The starting design was a 78-residue minibinder set against a PilZ domain-containing protein from Clostridium. All structures and binding effects described here were predicted by computation, and none was measured experimentally.

Target sequence: MMITLKKPEKFTKIQRRNFVRVYFLSNILFAVIGNKNGLLDINEDEITFDSGYALDLSAGGIRLSATRDLYLGDIIMMNIPVKEENLSLKGKVVRVEKDENNKGIYGICFIDIDNKTVDKIMRILFQIMREQRKLGIEGD

Starting binder sequence: PPKLTPEQRARLSRKGDRRLAAFVEEFAAYLAGRVVDGAFTVDEVIDEFAEFFPEYADYVRALLEWDVAELRRRRAAQ

This is the structural model for those sequences.
């Protein structure tokens, strides 16, 4: 059976834990630093970042909209400005989808993340949730 | 495990606040591990939480303390 990239991502999101996701729209910078076979041998000074948009955030990942083509298993480095923080995170592409304009929508799972960074993400999610609740109460 | 009061549940069911209830439970479960590991005290966690949601601070404290005690009990049994 041949499985297209769109069918696996659209048909099944395989996660062992469902994290609460919040809408989060931010322009982010990212660079591909590896793929399913491992990290690329590149100098840090030679890394070129592409632009994209984070569409949501959870403790375990984001959804990324970007014109740069990404593939399952790609390893990316991301700079995500959120609130008063700038999160520098490594992620792996675990889903590939397309929007109505055929633009890439990518599920990114955070990897190699330490506890202090998870603490920070949880605090940020909490703050975003608070703000969205206030806006919803006012008839957003 | 501690439960929301009927009044608190009624507030959280309005305007789609079910996400907040789910997040509070995820928040408490994650931070219980960090408290057991010594990264924070319960008081430190709740002081920060109460700044944003004072009406749920007593509930979240009870839930966090329950999660901490349960986690310590399970680790001691291993």
């Amino acid at each position: 059976m041949m499985i297209t990239l769109k069918k696996p991502e659209k048909f099944t999101k395989i996660q062992r834990r469902n994290f609460v996701r919040v809408y989060f729209l931010s322009n982010i910078l990212f660079a591909v630093i590896g793929n399913k076979n491992g990290l690329l041998d590149i100098n840090e000074d030679e890394i070129t970042f592409d632009s994209g948009y984070a569409l949501d955030l959870s403790a375990g990942g984001i959804r990324l909209s970007a014109t740069r083509d990404l593939y399952l298993g790609d390893i990316i480095m991301m700079n995500i400005p959120v609130k008063e923080e700038n999160l520098s995170l490594k992620g792996k592409v675990v889903r590939v989808e397309k929007d109505e304009n055929n633009k890439g929508i990518y599920g990114i799972c955070f990897i190699d993340i330490d506890n202090k960074t998870v603490d920070k993400i949880m605090r940020i999610l909490f703050q975003i949730m608070r703000e969205q609740r206030k806006l919803g109460i006012e008839g957003d | 495990p501690p439960k929301l009061t009927p009044e608190q549940r009624a507030r959280l069911s309005r305007k789609g606040d079910r996400r907040l209830a789910a997040f509070v439970e995820e928040f408490a479960a994650y931070l219980a591990g960090r408290v057991v590991d010594g990264a924070f005290t319960v008081d430190e966690v709740i002081d920060e939480f109460a700044e944003f949601f004072p009406e749920y601070a007593d509930y979240v404290r009870a839930l966090l303390e329950w999660d901490v005690a349960e986690l310590r009990r399970r680790r001691a049994a291993q």

The binder's second and third helices lay against a helical stretch of the target running from Asn115 to Arg133. Binder phenylalanines covered its nonpolar middle, around Met122, Phe126 and Met129, while charged side chains paired with target Asp119, Arg123 and Arg133. The second helix also reached a target loop containing Phe19 and Val20. This design was the initial baseline, the best design so far, on which each variant was built and judged.

Asp17Tyr replaced a binder loop aspartate that formed a salt bridge with target Arg133. Computed binding went down sharply. The variant could not be placed reliably on the target, possibly because a neutral ring cannot supply the charge pair.

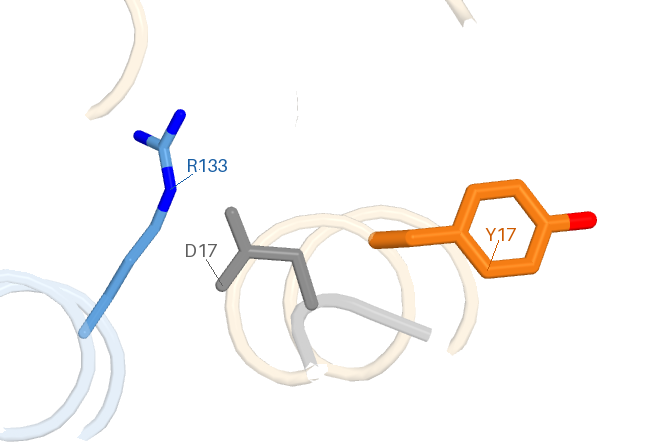
Asp17Tyr overlaid on the baseline pose near target Arg133, with the old side chain gray, the new one orange and target residues blue. In every panel, a dashed line is a polar contact in that particular model; only those that persist from model to model count as bonds in the text.

Asp17Glu lengthened the same partner of Arg133 by one carbon. Predicted binding was essentially unchanged, and the baseline stayed. Glutamate kept the salt bridge, suggesting that charge mattered more than exact reach.

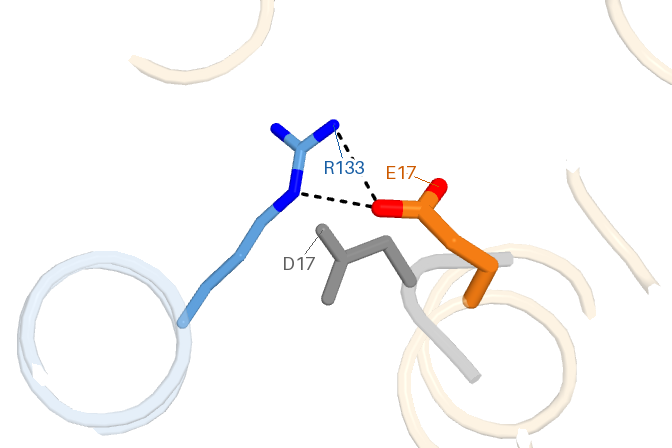
Asp17Glu beside target Arg133.

Phe23Ala removed a ring in the second helix that contacted target Val20, Met122, Leu125, Phe126 and Met129. The variant performed about as well as the baseline in silico and was not adopted. Alanine retained only Val20 and Met129, and binder Leu20 lost contact with target Arg133. The contacts do not explain why this cost so little.

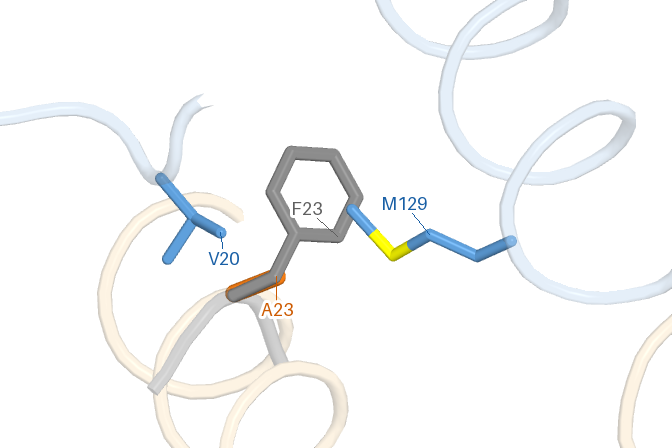
Phe23Ala with target Val20 and Met129, the old binder overlaid on the new pose.

Glu26Phe changed a second-helix glutamate that rested against target Phe19 and hydrogen-bonded to the backbone of Val20. The mutation was predicted to impair binding. No dependable pose emerged, but phenylalanine's inability to form that hydrogen bond is a plausible cause.

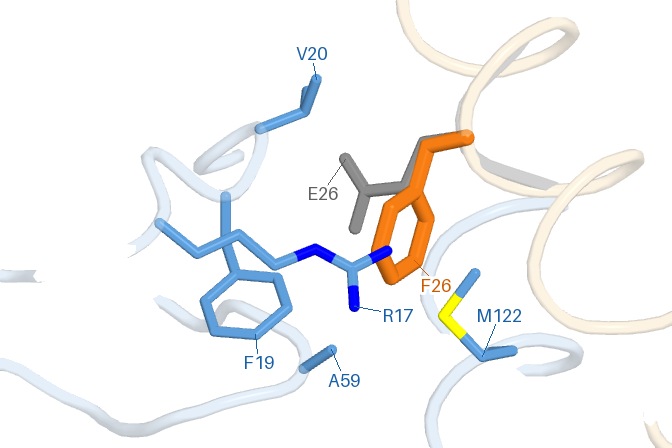
Glu26Phe overlaid on the baseline pose near target Phe19, Val20 and Met122.

Phe23Ile and Glu26Gly together altered the ring on the target's nonpolar patch and the glutamate bonded to its loop. This variant underperformed by a wide margin in silico, and its placement was uncertain. Glycine removes the hydrogen-bonding side chain and may destabilize the helix, though neither mutation was tested alone.

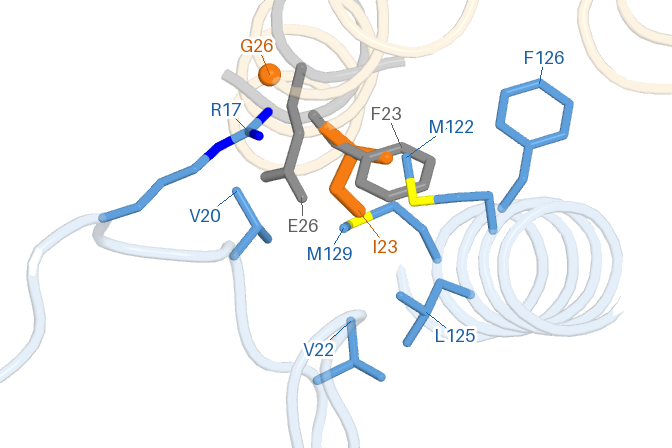
Phe23Ile and Glu26Gly overlaid on the baseline pose near target Val20, Met122, Phe126 and Met129.

Lys15Pro replaced a binder loop lysine that only grazed target Glu138. Computed binding went up, and the variant became the baseline. Proline sat against Glu138, while binder Leu20 lost its contact with target Arg133. Because proline restricts the backbone, it may have held the loop in a suitable shape.

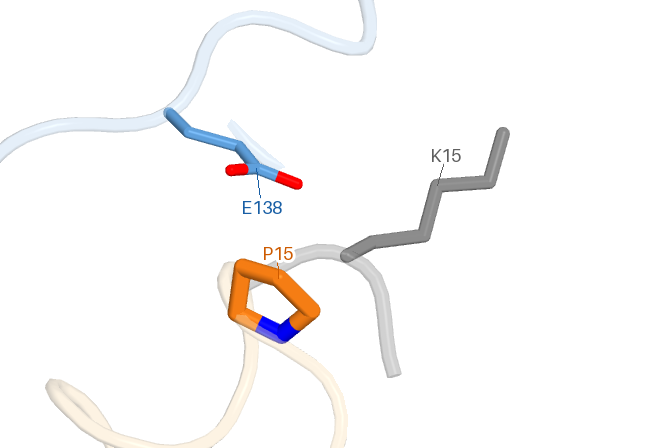
Lys15Pro with target Glu138, the old binder overlaid on the new pose.

On this baseline, Asp17Gln put an amide in place of the acid paired with target Arg133. It was predicted to weaken binding greatly, and the complex had no reliable arrangement. Glutamine resembles the tolerated glutamate in size, which points to the missing charge.

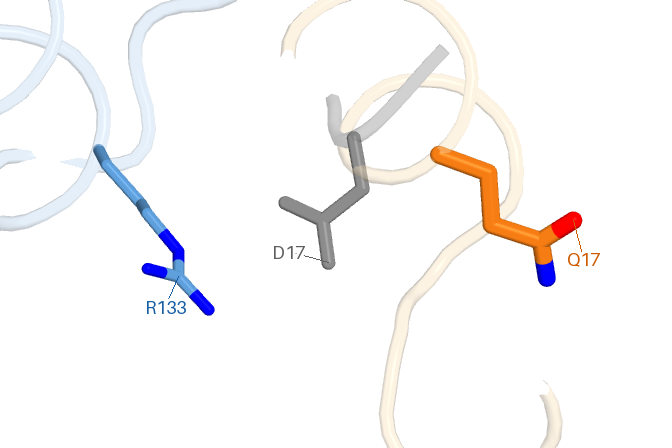
Asp17Gln overlaid on the baseline pose near target Arg133.

Arg34Leu exchanged a second-helix arginine that touched target Asn115 and formed a salt bridge with Asp119. Computed binding fell steeply. The pose was too uncertain to read, but a shorter, nonpolar side chain would presumably leave Asp119 without its positive partner.

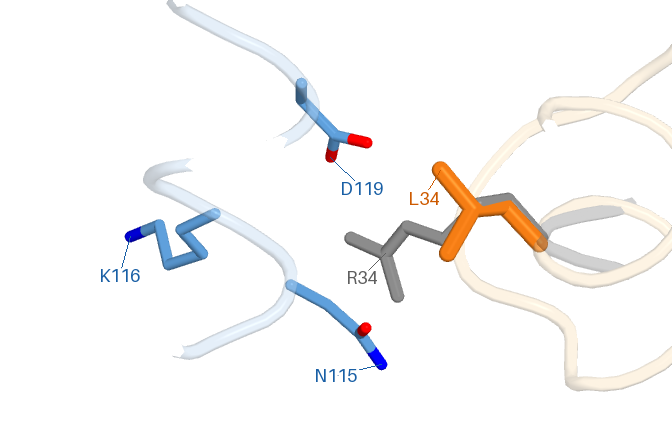
Arg34Leu overlaid on the baseline pose near target Asn115, Lys116 and Asp119.

Tyr30His, one helical turn away, replaced a tyrosine that lay against target Val118, Asp119 and Met122 and hydrogen-bonded to Asp119 and the Asn115 backbone. The variant strongly outperformed the baseline in silico and took its place. Histidine kept the Asp119 hydrogen bond and contacted Asn115, Val118 and Met122. Binder Phe27, Arg34 and Phe52 gained contacts with target Met122, Asp119 and Arg123, respectively, so the smaller ring may have let the helices settle closer.

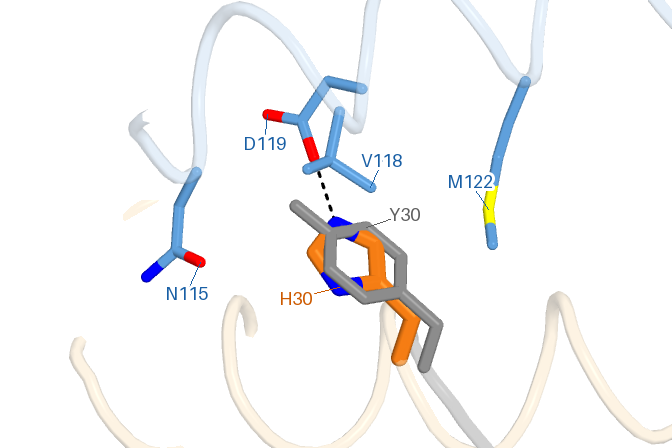
Tyr30His among target Asn115, Val118, Asp119 and Met122.

In the third helix, Phe52Asp changed a ring that spanned target Arg123, Phe126, Gln127 and Arg130. Predicted binding declined. Aspartate formed a salt bridge with Arg130 but reached none of the others, and binder Glu51 lost its backbone hydrogen bond to that arginine. The new charge pair apparently could not replace broad aromatic coverage.

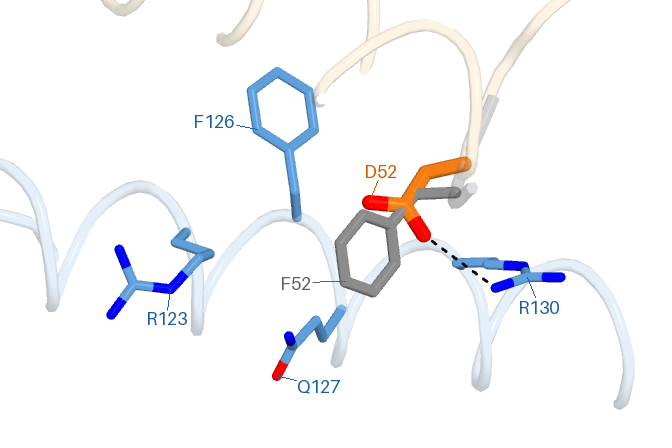
Phe52Asp with target Arg123, Phe126, Gln127 and Arg130.

Phe23Ala and Val24Phe were combined in the second helix, where Phe23 covered the patch around target Met122 and Phe126, and Val24 scarcely reached Phe126. The pair was predicted to improve binding, and both entered the baseline. Ala23 kept target Val20 and Met129, while Phe24 met Phe126. Binder Leu20, Phe40 and Phe53 lost contacts with target Phe126, Asp119 and Met129, respectively. Phe23Ala had been neutral on an earlier baseline, hinting that the new ring helped, but Val24Phe was never tested alone.

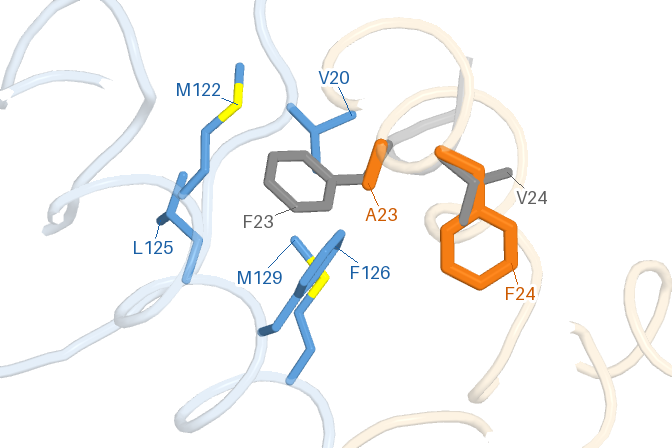
Phe23Ala and Val24Phe with target Val20, Met122, Leu125, Phe126 and Met129.

Glu55Gln neutralized a binder loop residue that formed another salt bridge with target Arg133. The variant underperformed in silico. Glutamine made only marginal contact with Arg133, and binder Phe53 lost touch with it, while binder Arg19 traded target Met129 for a hydrogen bond to the Arg21 backbone. Arg133 seemed to favor having both acidic partners.

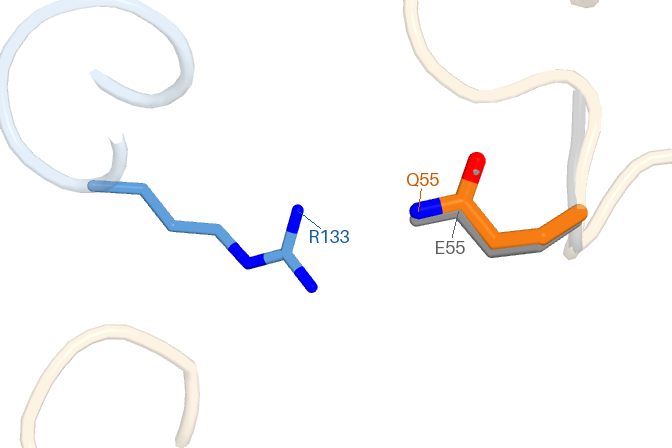
Glu55Gln with target Arg133, the old binder overlaid on the new pose.

Glu26Trp replaced the glutamate that now lay against target Phe19 and Val20 and still bonded to the Val20 backbone. Computed binding dropped far below the baseline. Tryptophan touched target Asn18, Phe19, Ala59, Val118 and Met122, but the hydrogen bond was gone. As with phenylalanine and glycine, the lack of that polar link probably contributed.

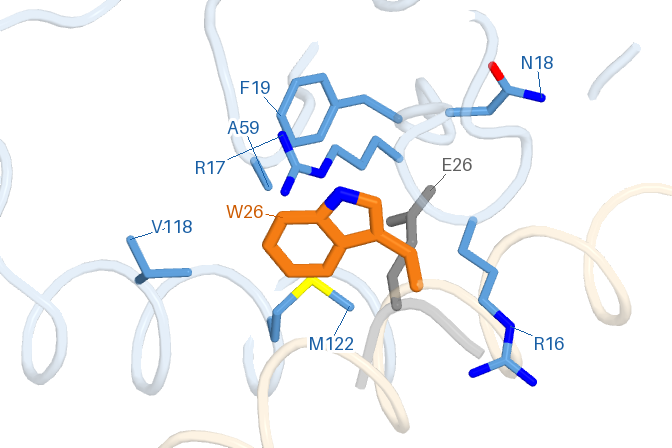
Glu26Trp among target Asn18, Phe19, Ala59, Val118 and Met122.

His30Tyr put tyrosine back where histidine contacted target Asn115, Val118 and Met122 and bonded to Asp119. The reversal was predicted to impair binding severely. Tyrosine recovered its earlier interactions, and binder Phe40 and Phe53 regained contacts, but Glu26, Phe27 and Arg34 lost their close fit with target Val20, Met122 and Asp119. This again suggested that a compact ring helped its neighbors fit.

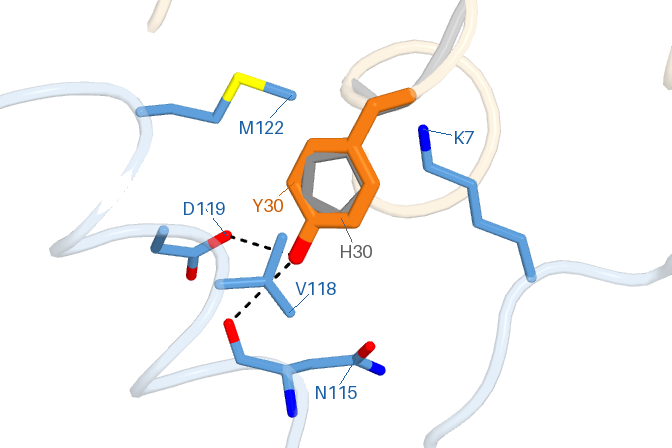
His30Tyr with target Asn115, Val118, Asp119 and Met122, the old binder overlaid on the new pose.

Arg19Phe changed a second-helix arginine that leaned on target Val20 and Met129 and hydrogen-bonded to Gln132. Computed binding went down. Phenylalanine merely brushed Val20, probably because the rigid ring lacked arginine's flexible reach and polar tip.

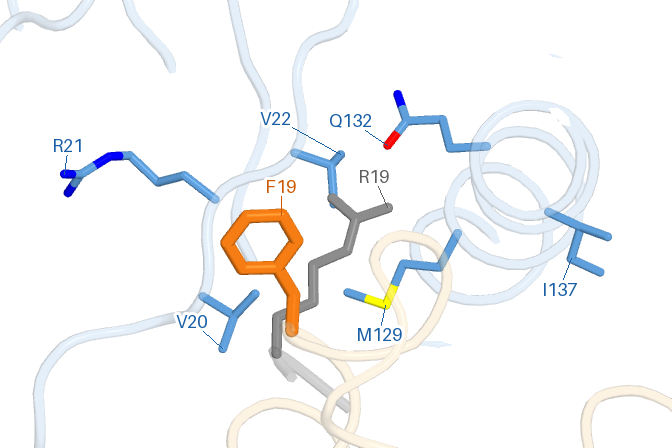
Arg19Phe near target Val20, Met129 and Gln132.

Gly16Thr added a side chain at a binder loop position in faint contact with target Arg133, Ile137 and Glu138. Predicted binding held about level, so the baseline kept glycine. Threonine touched target Gly136, and binder Pro15 gained a hydrogen bond between its backbone and that of target Gly139. Contacts with this possibly mobile tail may have been worth little.

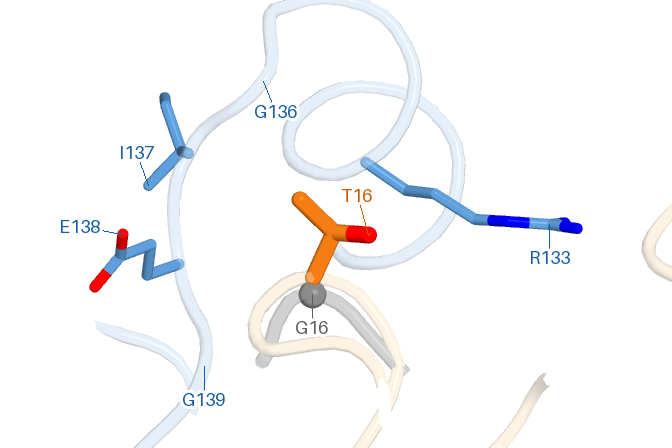
Gly16Thr near target Arg133, Gly136, Ile137, Glu138 and Gly139.

Asp17Tyr was applied to the current baseline, where the aspartate still paired with target Arg133. The variant underperformed heavily in silico. Tyrosine lay against Arg133 and hydrogen-bonded to it, but the salt bridge was absent. Among other shifts, binder Arg19 lost its bond to target Gln132, and binder Leu20 gained contact with Arg133 as Phe53 lost it. A neutral hydrogen bond appeared to be a poor substitute for charge.

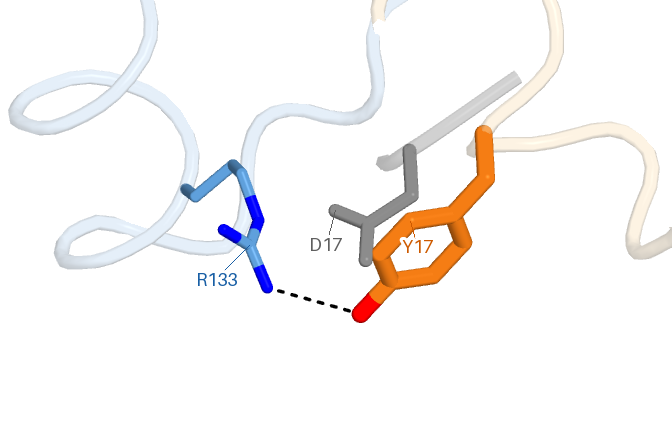
Asp17Tyr beside target Arg133.

The best design overall carried Lys15Pro, Phe23Ala, Val24Phe and Tyr30His. It far outperformed the start in silico, with a confidently predicted interface.

Final binder sequence: PPKLTPEQRARLSRPGDRRLAAAFEEFAAHLAGRVVDGAFTVDEVIDEFAEFFPEYADYVRALLEWDVAELRRRRAAQ

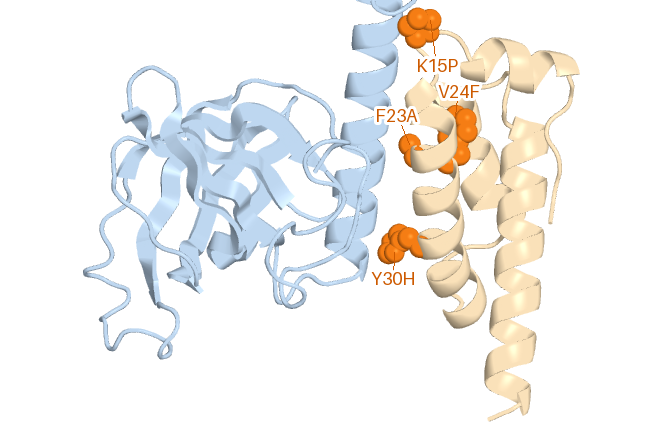
The whole final complex, with the target pale blue, the binder pale orange and side chains that differ from the start as orange spheres.

For this target, the predictions favor an aromatic center flanked by matched charges. Binder Phe24, Phe27, Phe49, Phe52 and Phe53 surrounded target Phe126, with alanine sufficient at position 23. On one side, target Arg133 was best served by acids at binder positions 17 (aspartate or glutamate) and 55, with proline favored at nearby position 15. On the other, target Asp119 suited a compact hydrogen-bonding histidine at 30 and a positive arginine at 34. Binder Glu26 and Arg19 supplied polar links to the target's Val20 backbone and Gln132. The predictions argue against neutralizing the salt bridges at 17, 34 and 55, swapping those polar links for aromatic bulk, returning to tyrosine at 30, or trading the Phe52 ring for an acid.